The target is the antibiotic biosynthesis monooxygenase of Pseudomonas alcaligenes.

Target sequence: MPQAIVGLVSCQAMRNQAATLEQRLVELQQRILTDAACQGCELLRQGEVWQLRGLWVSRQALEANLRLPHLQEMLGRLLGEGLVQRLELYQEASGFSRSSGG

Starting minibinder sequence: MYEEEFEEMVREAADEDDVVFSYIPDEYDEEEGVWEARIKVRKIKGGRSVTLEINVVFDPEDNPDQRRELREFMKVLLRLFLDGMEFLEELN

All structures and binding changes here are computed predictions, not measurements.

## Design 1: E36D and L91Y

In the starting binder, our first parent, Glu36 on strand 3 has no stable target contact, and Leu91 on helix 2 grazes the target's Gly80 and Glu81. Put simply, the pair is predicted to leave the binder sticking about as before. Neither new residue holds a contact, suggesting that both positions are peripheral. The parent stays.

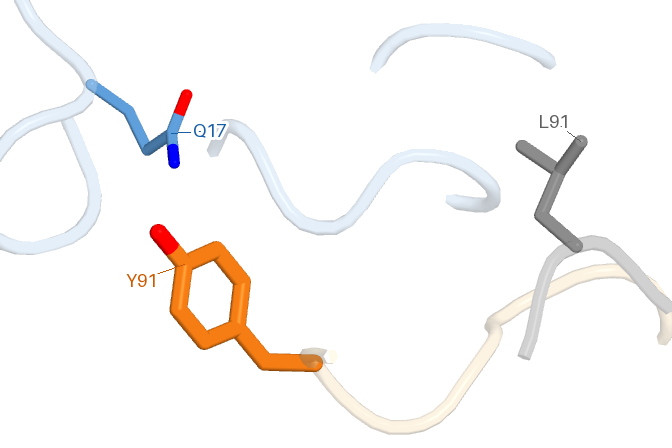
L91Y near target Gln17, with the old binder laid onto the new pose, the old side chain gray, the new one orange and the target blue. In every panel, a dashed line is a polar contact in that particular model; the text follows the consensus of the predictions, so the two can differ.

## Design 2: N55W

Asn55, on binder strand 4, pairs its backbone with that of target Leu89. The model reports essentially unaltered binding for N55W. Trp55 keeps that pairing, extends it to target Gln91 and rests against Tyr90, while binder Phe73 loses Gln91. Added contacts need not bring a net gain, and the replacement is dropped.

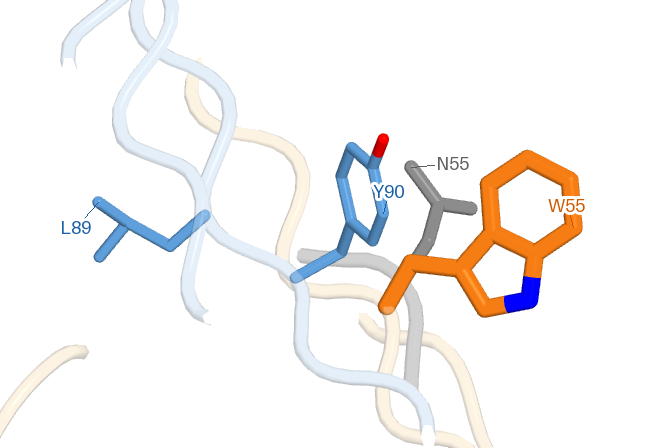
N55W beside target Leu89 and Tyr90.

## Design 3: L80I

Leu80, on binder helix 2, lies against the target's helical Gln72 and Leu75. Predicted engagement of the target intensifies with L80I. Ile80 touches the same residues, so the contacts alone do not explain the gain; its branched shape may simply fit better. This design becomes the parent.

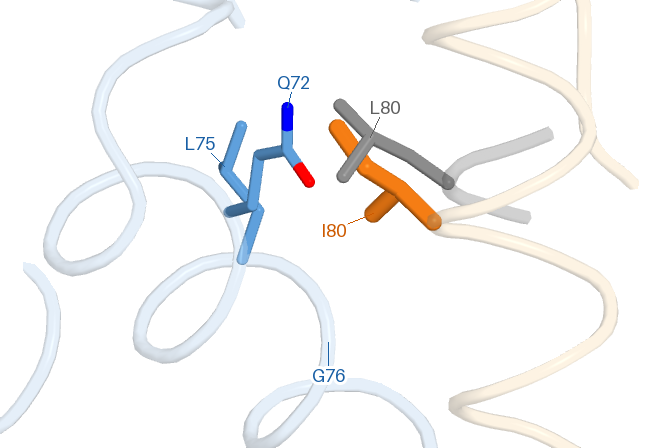
L80I with target Gln72, Leu75 and Gly76.

## Design 4: F81L and F87L

On binder helix 2, Phe81 leans on target Leu79, and Phe87 skims Gly80. With both replaced by leucine, the modelled association deteriorates. Leu81 meets target Leu87 and Leu89 instead, and binder Leu87 settles on Gly80. Binder Leu52 loses its packing, and Glu53 its salt bridge to target Arg86. The smaller side chains may shift how the binder sits, though neither can be blamed alone. The parent stays.

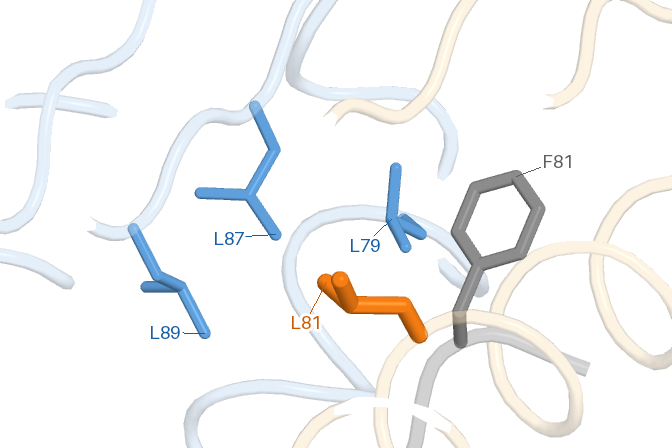
F81L among target Leu79, Leu87 and Leu89.

## Design 5: S49N and L77A

Binder Ser49, on strand 4, brushes target Gln85, while Leu77, on helix 2, presses on target Leu89. Together the replacements leave a far stronger predicted binder. Asn49 still only brushes Gln85, and Ala77 scarcely reaches Leu89. Elsewhere, binder Asn55 gains hydrogen bonds to target Glu88 and Gln91, and binder Val34 reaches Phe96. A small alanine may let the strand seat more closely, but its effect is not isolated. Both replacements carry forward.

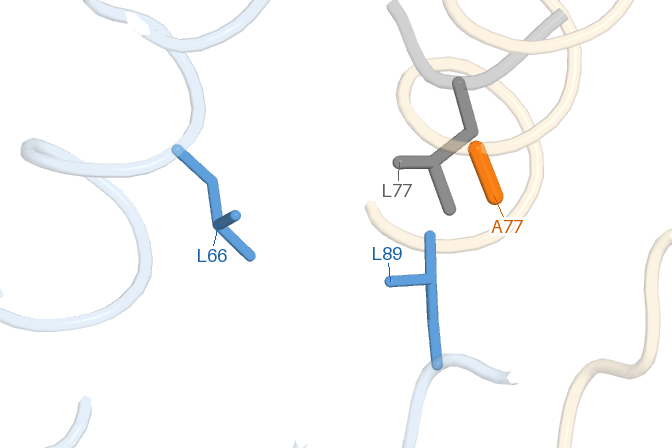
L77A near target Leu66 and Leu89.

## Design 6: V50H and I80H

Val50, on binder strand 4, lightly touches target Met14, Leu79, Val84 and Gln85; Ile80 sits against target Gln72 and Leu75. Put simply, the histidines are predicted to make the binder stick far less tightly. No reliable bound arrangement emerges, so there are no new contacts to interpret. Polar rings plausibly suit these largely hydrophobic surroundings poorly. Neither is kept.

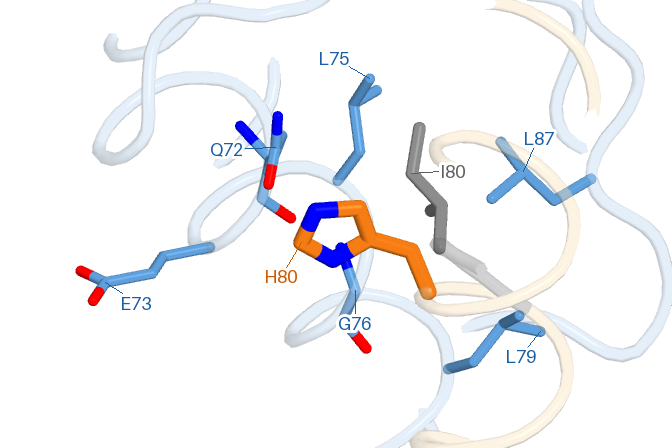
I80H with target residues including Gln72, Leu75 and Leu79.

## Design 7: E32K and E53T

Binder Glu32, in a loop, grazes target Arg98, Ser99 and Ser100. Glu53, on strand 4, pairs with the backbone of target Leu87 and Leu89 and lies against the similarly charged Glu88. The computed result is impaired binding. Lys32 just reaches target Tyr90, and Thr53 preserves the pairing, but binder Glu69 loses its hydrogen bonds to Ser94. Such losses may outweigh any relief of charge repulsion. The parent stays.

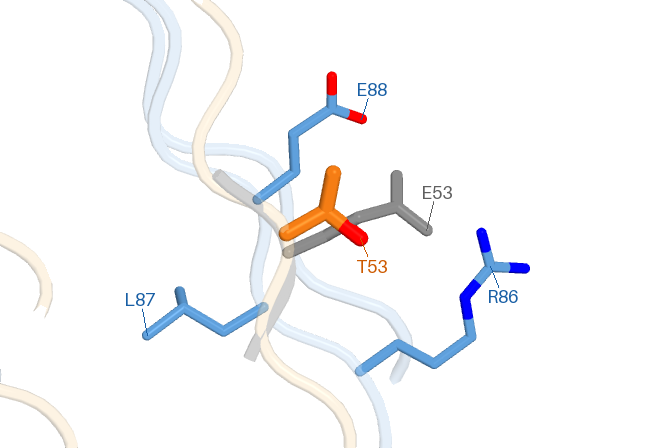
E53T beside target Arg86, Leu87 and Glu88.

## Design 8: L88Q

Leu88, late in binder helix 2, makes only glancing contact with target Leu79, Gly80 and Gly82. Predicted engagement wanes sharply with L88Q. Gln88 has no lasting contact, and distant binder Val57 loses target Ala93 and Phe96. A hydrophobic residue here may help position the whole helix. Leucine is retained.

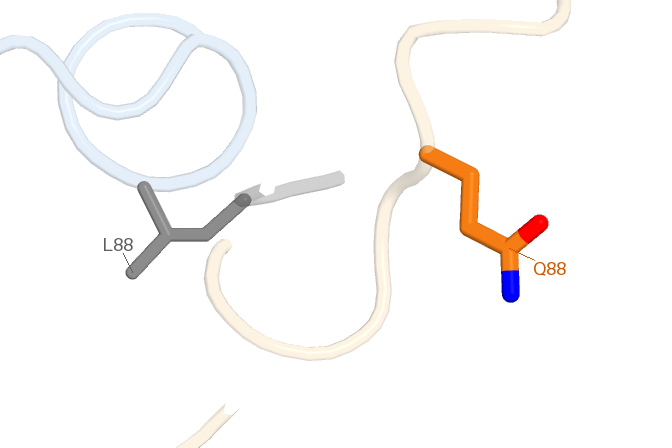
L88Q, with the old binder laid onto the new pose and no target residue close enough to draw.

## Design 9: F73L and F81Y

Phe73, on binder helix 2, nestles among target Leu66, Leu89, Tyr90 and Gln91, while Phe81 contacts target Leu79. With these replacements, the modelled association deteriorates greatly, and the binder cannot be placed with confidence. Losing a ring at 73, burying a hydroxyl at 81, or both could be responsible. The parent stays.

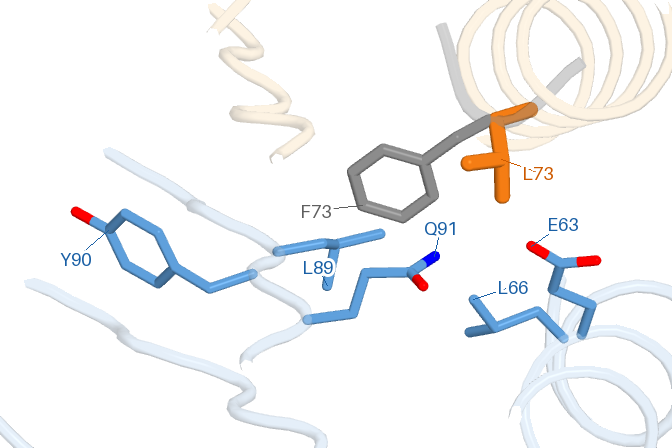
F73L with target Glu63, Leu66, Leu89, Tyr90 and Gln91.

## Design 10: F58Q and F73Y

Binder Phe58, on strand 4, skims target Ala93 and Phe96; Phe73 occupies the site just described. The pair leaves a weaker predicted binder. Gln58 makes no stable contact, and Tyr73 touches target Glu63, Leu66 and Gln91. Binder Asn55 and Val57 lose their backbone bonds to Gln91, which suggests that the strand pairing frays. This design is set aside.

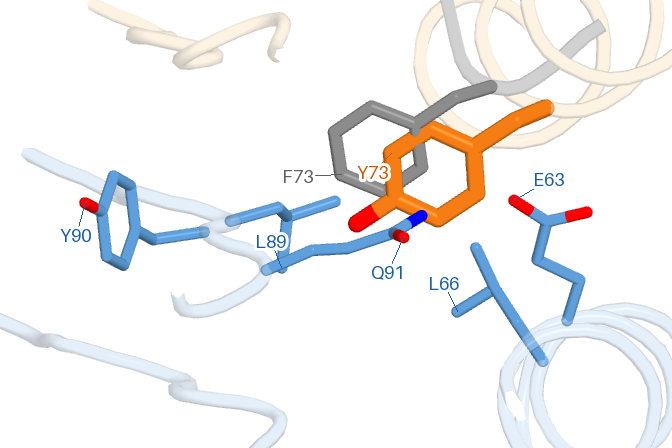
F73Y among target Glu63, Leu66, Leu89, Tyr90 and Gln91.

## Design 11: N55R and F73Y

Binder Asn55 hydrogen-bonds to target Glu88, pairs with Leu89 and Gln91, and touches Tyr90; Phe73 again starts between the target's helix and strand. The thing to know about this pair is that it strengthens the predicted interaction. Arg55 keeps the pairing and the Tyr90 contact, and Tyr73 again meets target Glu63, Leu66 and Gln91. Binder Glu53 gains a hydrogen bond and packing with Tyr90.

F73Y has now accompanied both a loss and a gain, so its companion replacement matters. Arginine may suit the nearby acidic residues, though neither replacement earns sole credit. Both enter the parent.

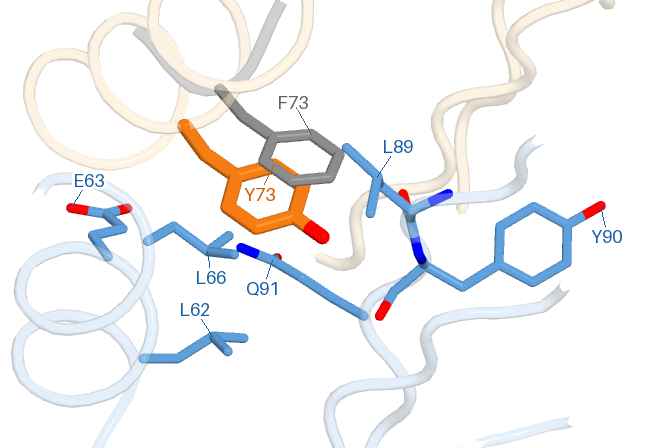
F73Y with target residues including Leu62, Glu63, Leu66 and Gln91.

## Design 12: V56R and F87Y

Binder Val56, on strand 4, rests on target Gln91, and Phe87 now rests on target Gly80. Put simply, this binder is expected to stick less tightly. Arg56 forms a salt bridge with target Glu63 but also approaches the positive Arg59, while Tyr87 loses hold of Gly80. Repulsion or lost packing may outweigh the bridge. The parent stays.

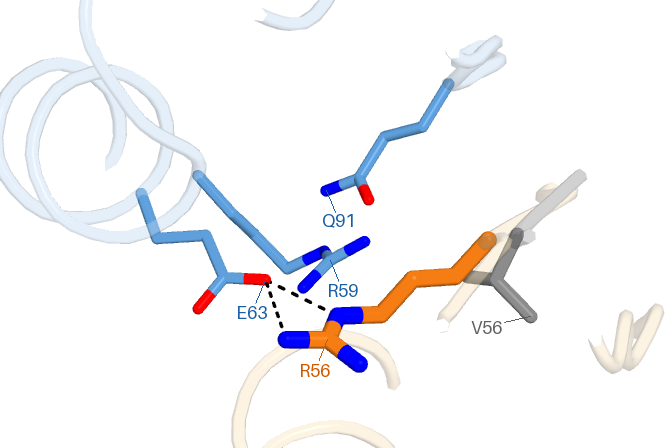
V56R near target Arg59, Glu63 and Gln91.

## Design 13: V50I

Binder Val50 still lightly touches target Met14, Leu79, Val84 and Gln85. The model reports severely impaired binding for V50I. Ile50 presses on Gln85, and binder Leu70 loses target Arg59. These modest changes hardly explain so large a loss, though the site may lack room for anything bigger, as the histidine design also allows. Valine stays.

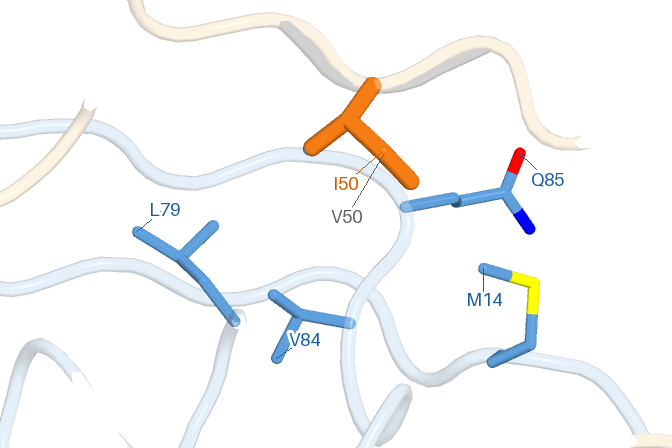
V50I among target Met14, Leu79, Val84 and Gln85.

## Design 14: E53D and L88I

Besides its backbone pairing, binder Glu53 now hydrogen-bonds to and lies against target Tyr90; binder Leu88 contacts Gly80. Computed engagement wanes steeply with this pair. Asp53 trades Tyr90 for a salt bridge with target Arg86, and Ile88 touches target Leu79 and Gly80. Either replacement could be costly on this evidence, and neither is kept.

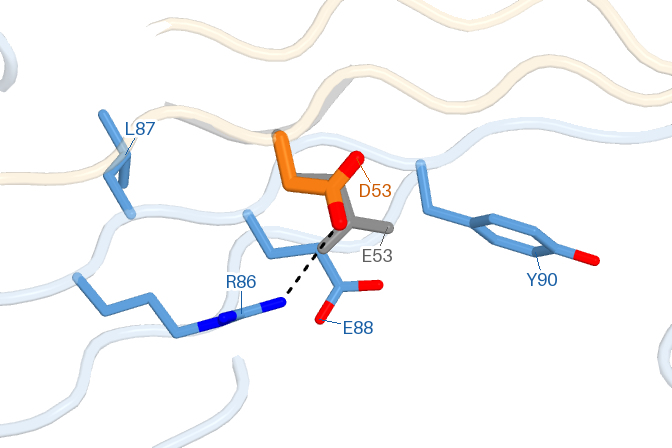
E53D beside target Arg86, Leu87, Glu88 and Tyr90.

## Design 15: E53D

Here only binder Glu53, the partner of target Tyr90, changes. With E53D alone, the predicted association again deteriorates greatly, so this replacement suffices for a large loss. Asp53 bridges to target Arg86 but lies against Glu88 and misses Tyr90. Glutamate's extra length probably matters more than the new salt bridge. The parent stays.

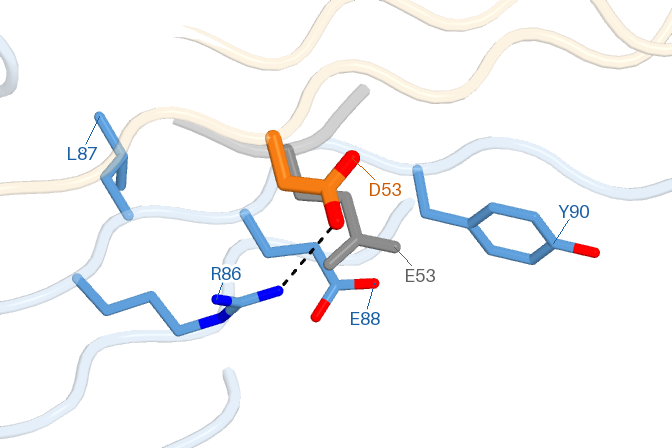
E53D with target Arg86, Leu87, Glu88 and Tyr90.

## Design 16: E53W

Binder Glu53, bonded to target Tyr90, now gives way to a large aromatic residue. The thing to know about E53W is that it weakens the modelled interaction. Trp53 keeps the backbone pairing and covers target Arg86 and Glu88, but loses Tyr90. Bulk apparently cannot substitute for glutamate's polar reach, and the parent stays.

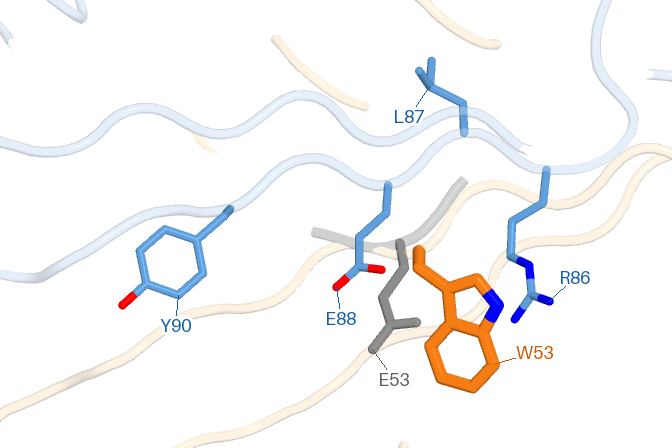
E53W near target Arg86, Leu87, Glu88 and Tyr90.

## What the predictions favor

Design 11 is the best overall. It carries S49N, N55R, F73Y, L77A and L80I, and is predicted to bind far better than the start, with a confidently modelled interface.

Final sequence: MYEEEFEEMVREAADEDDVVFSYIPDEYDEEEGVWEARIKVRKIKGGRNVTLEIRVVFDPEDNPDQRRELREYMKVALRIFLDGMEFLEELN

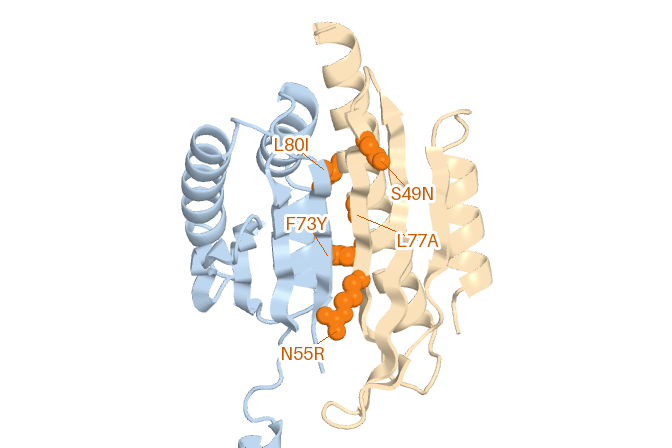
The final complex, with the target pale blue, the binder pale orange and side chains that differ from the start as orange spheres.

The predictions favor a binder strand that pairs with the target's Gln85 to Gln91 strand through the backbones of binder positions 51, 53 and 55. Position 53 does best as glutamate, able to reach target Tyr90, and 55 accepts long side chains such as arginine. Valine is favored at 50 and 56, with Leu52 covering target Leu87.

On binder helix 2, they favor an aromatic ring at 73 against target Leu66 and Gln91, and isoleucine at 80 against Gln72 and Leu75. Hydrophobic binder residues Phe81, Met85, Phe87 and Leu88 cover target Leu79 and Gly80. A small residue at 77 is favored, at least alongside Asn49.

The clearest things to avoid in the binder are extra bulk at 50, aspartate or tryptophan at 53, and polar glutamine at 88. Even lightly touching positions can matter greatly, and a new salt bridge does not guarantee better predicted binding.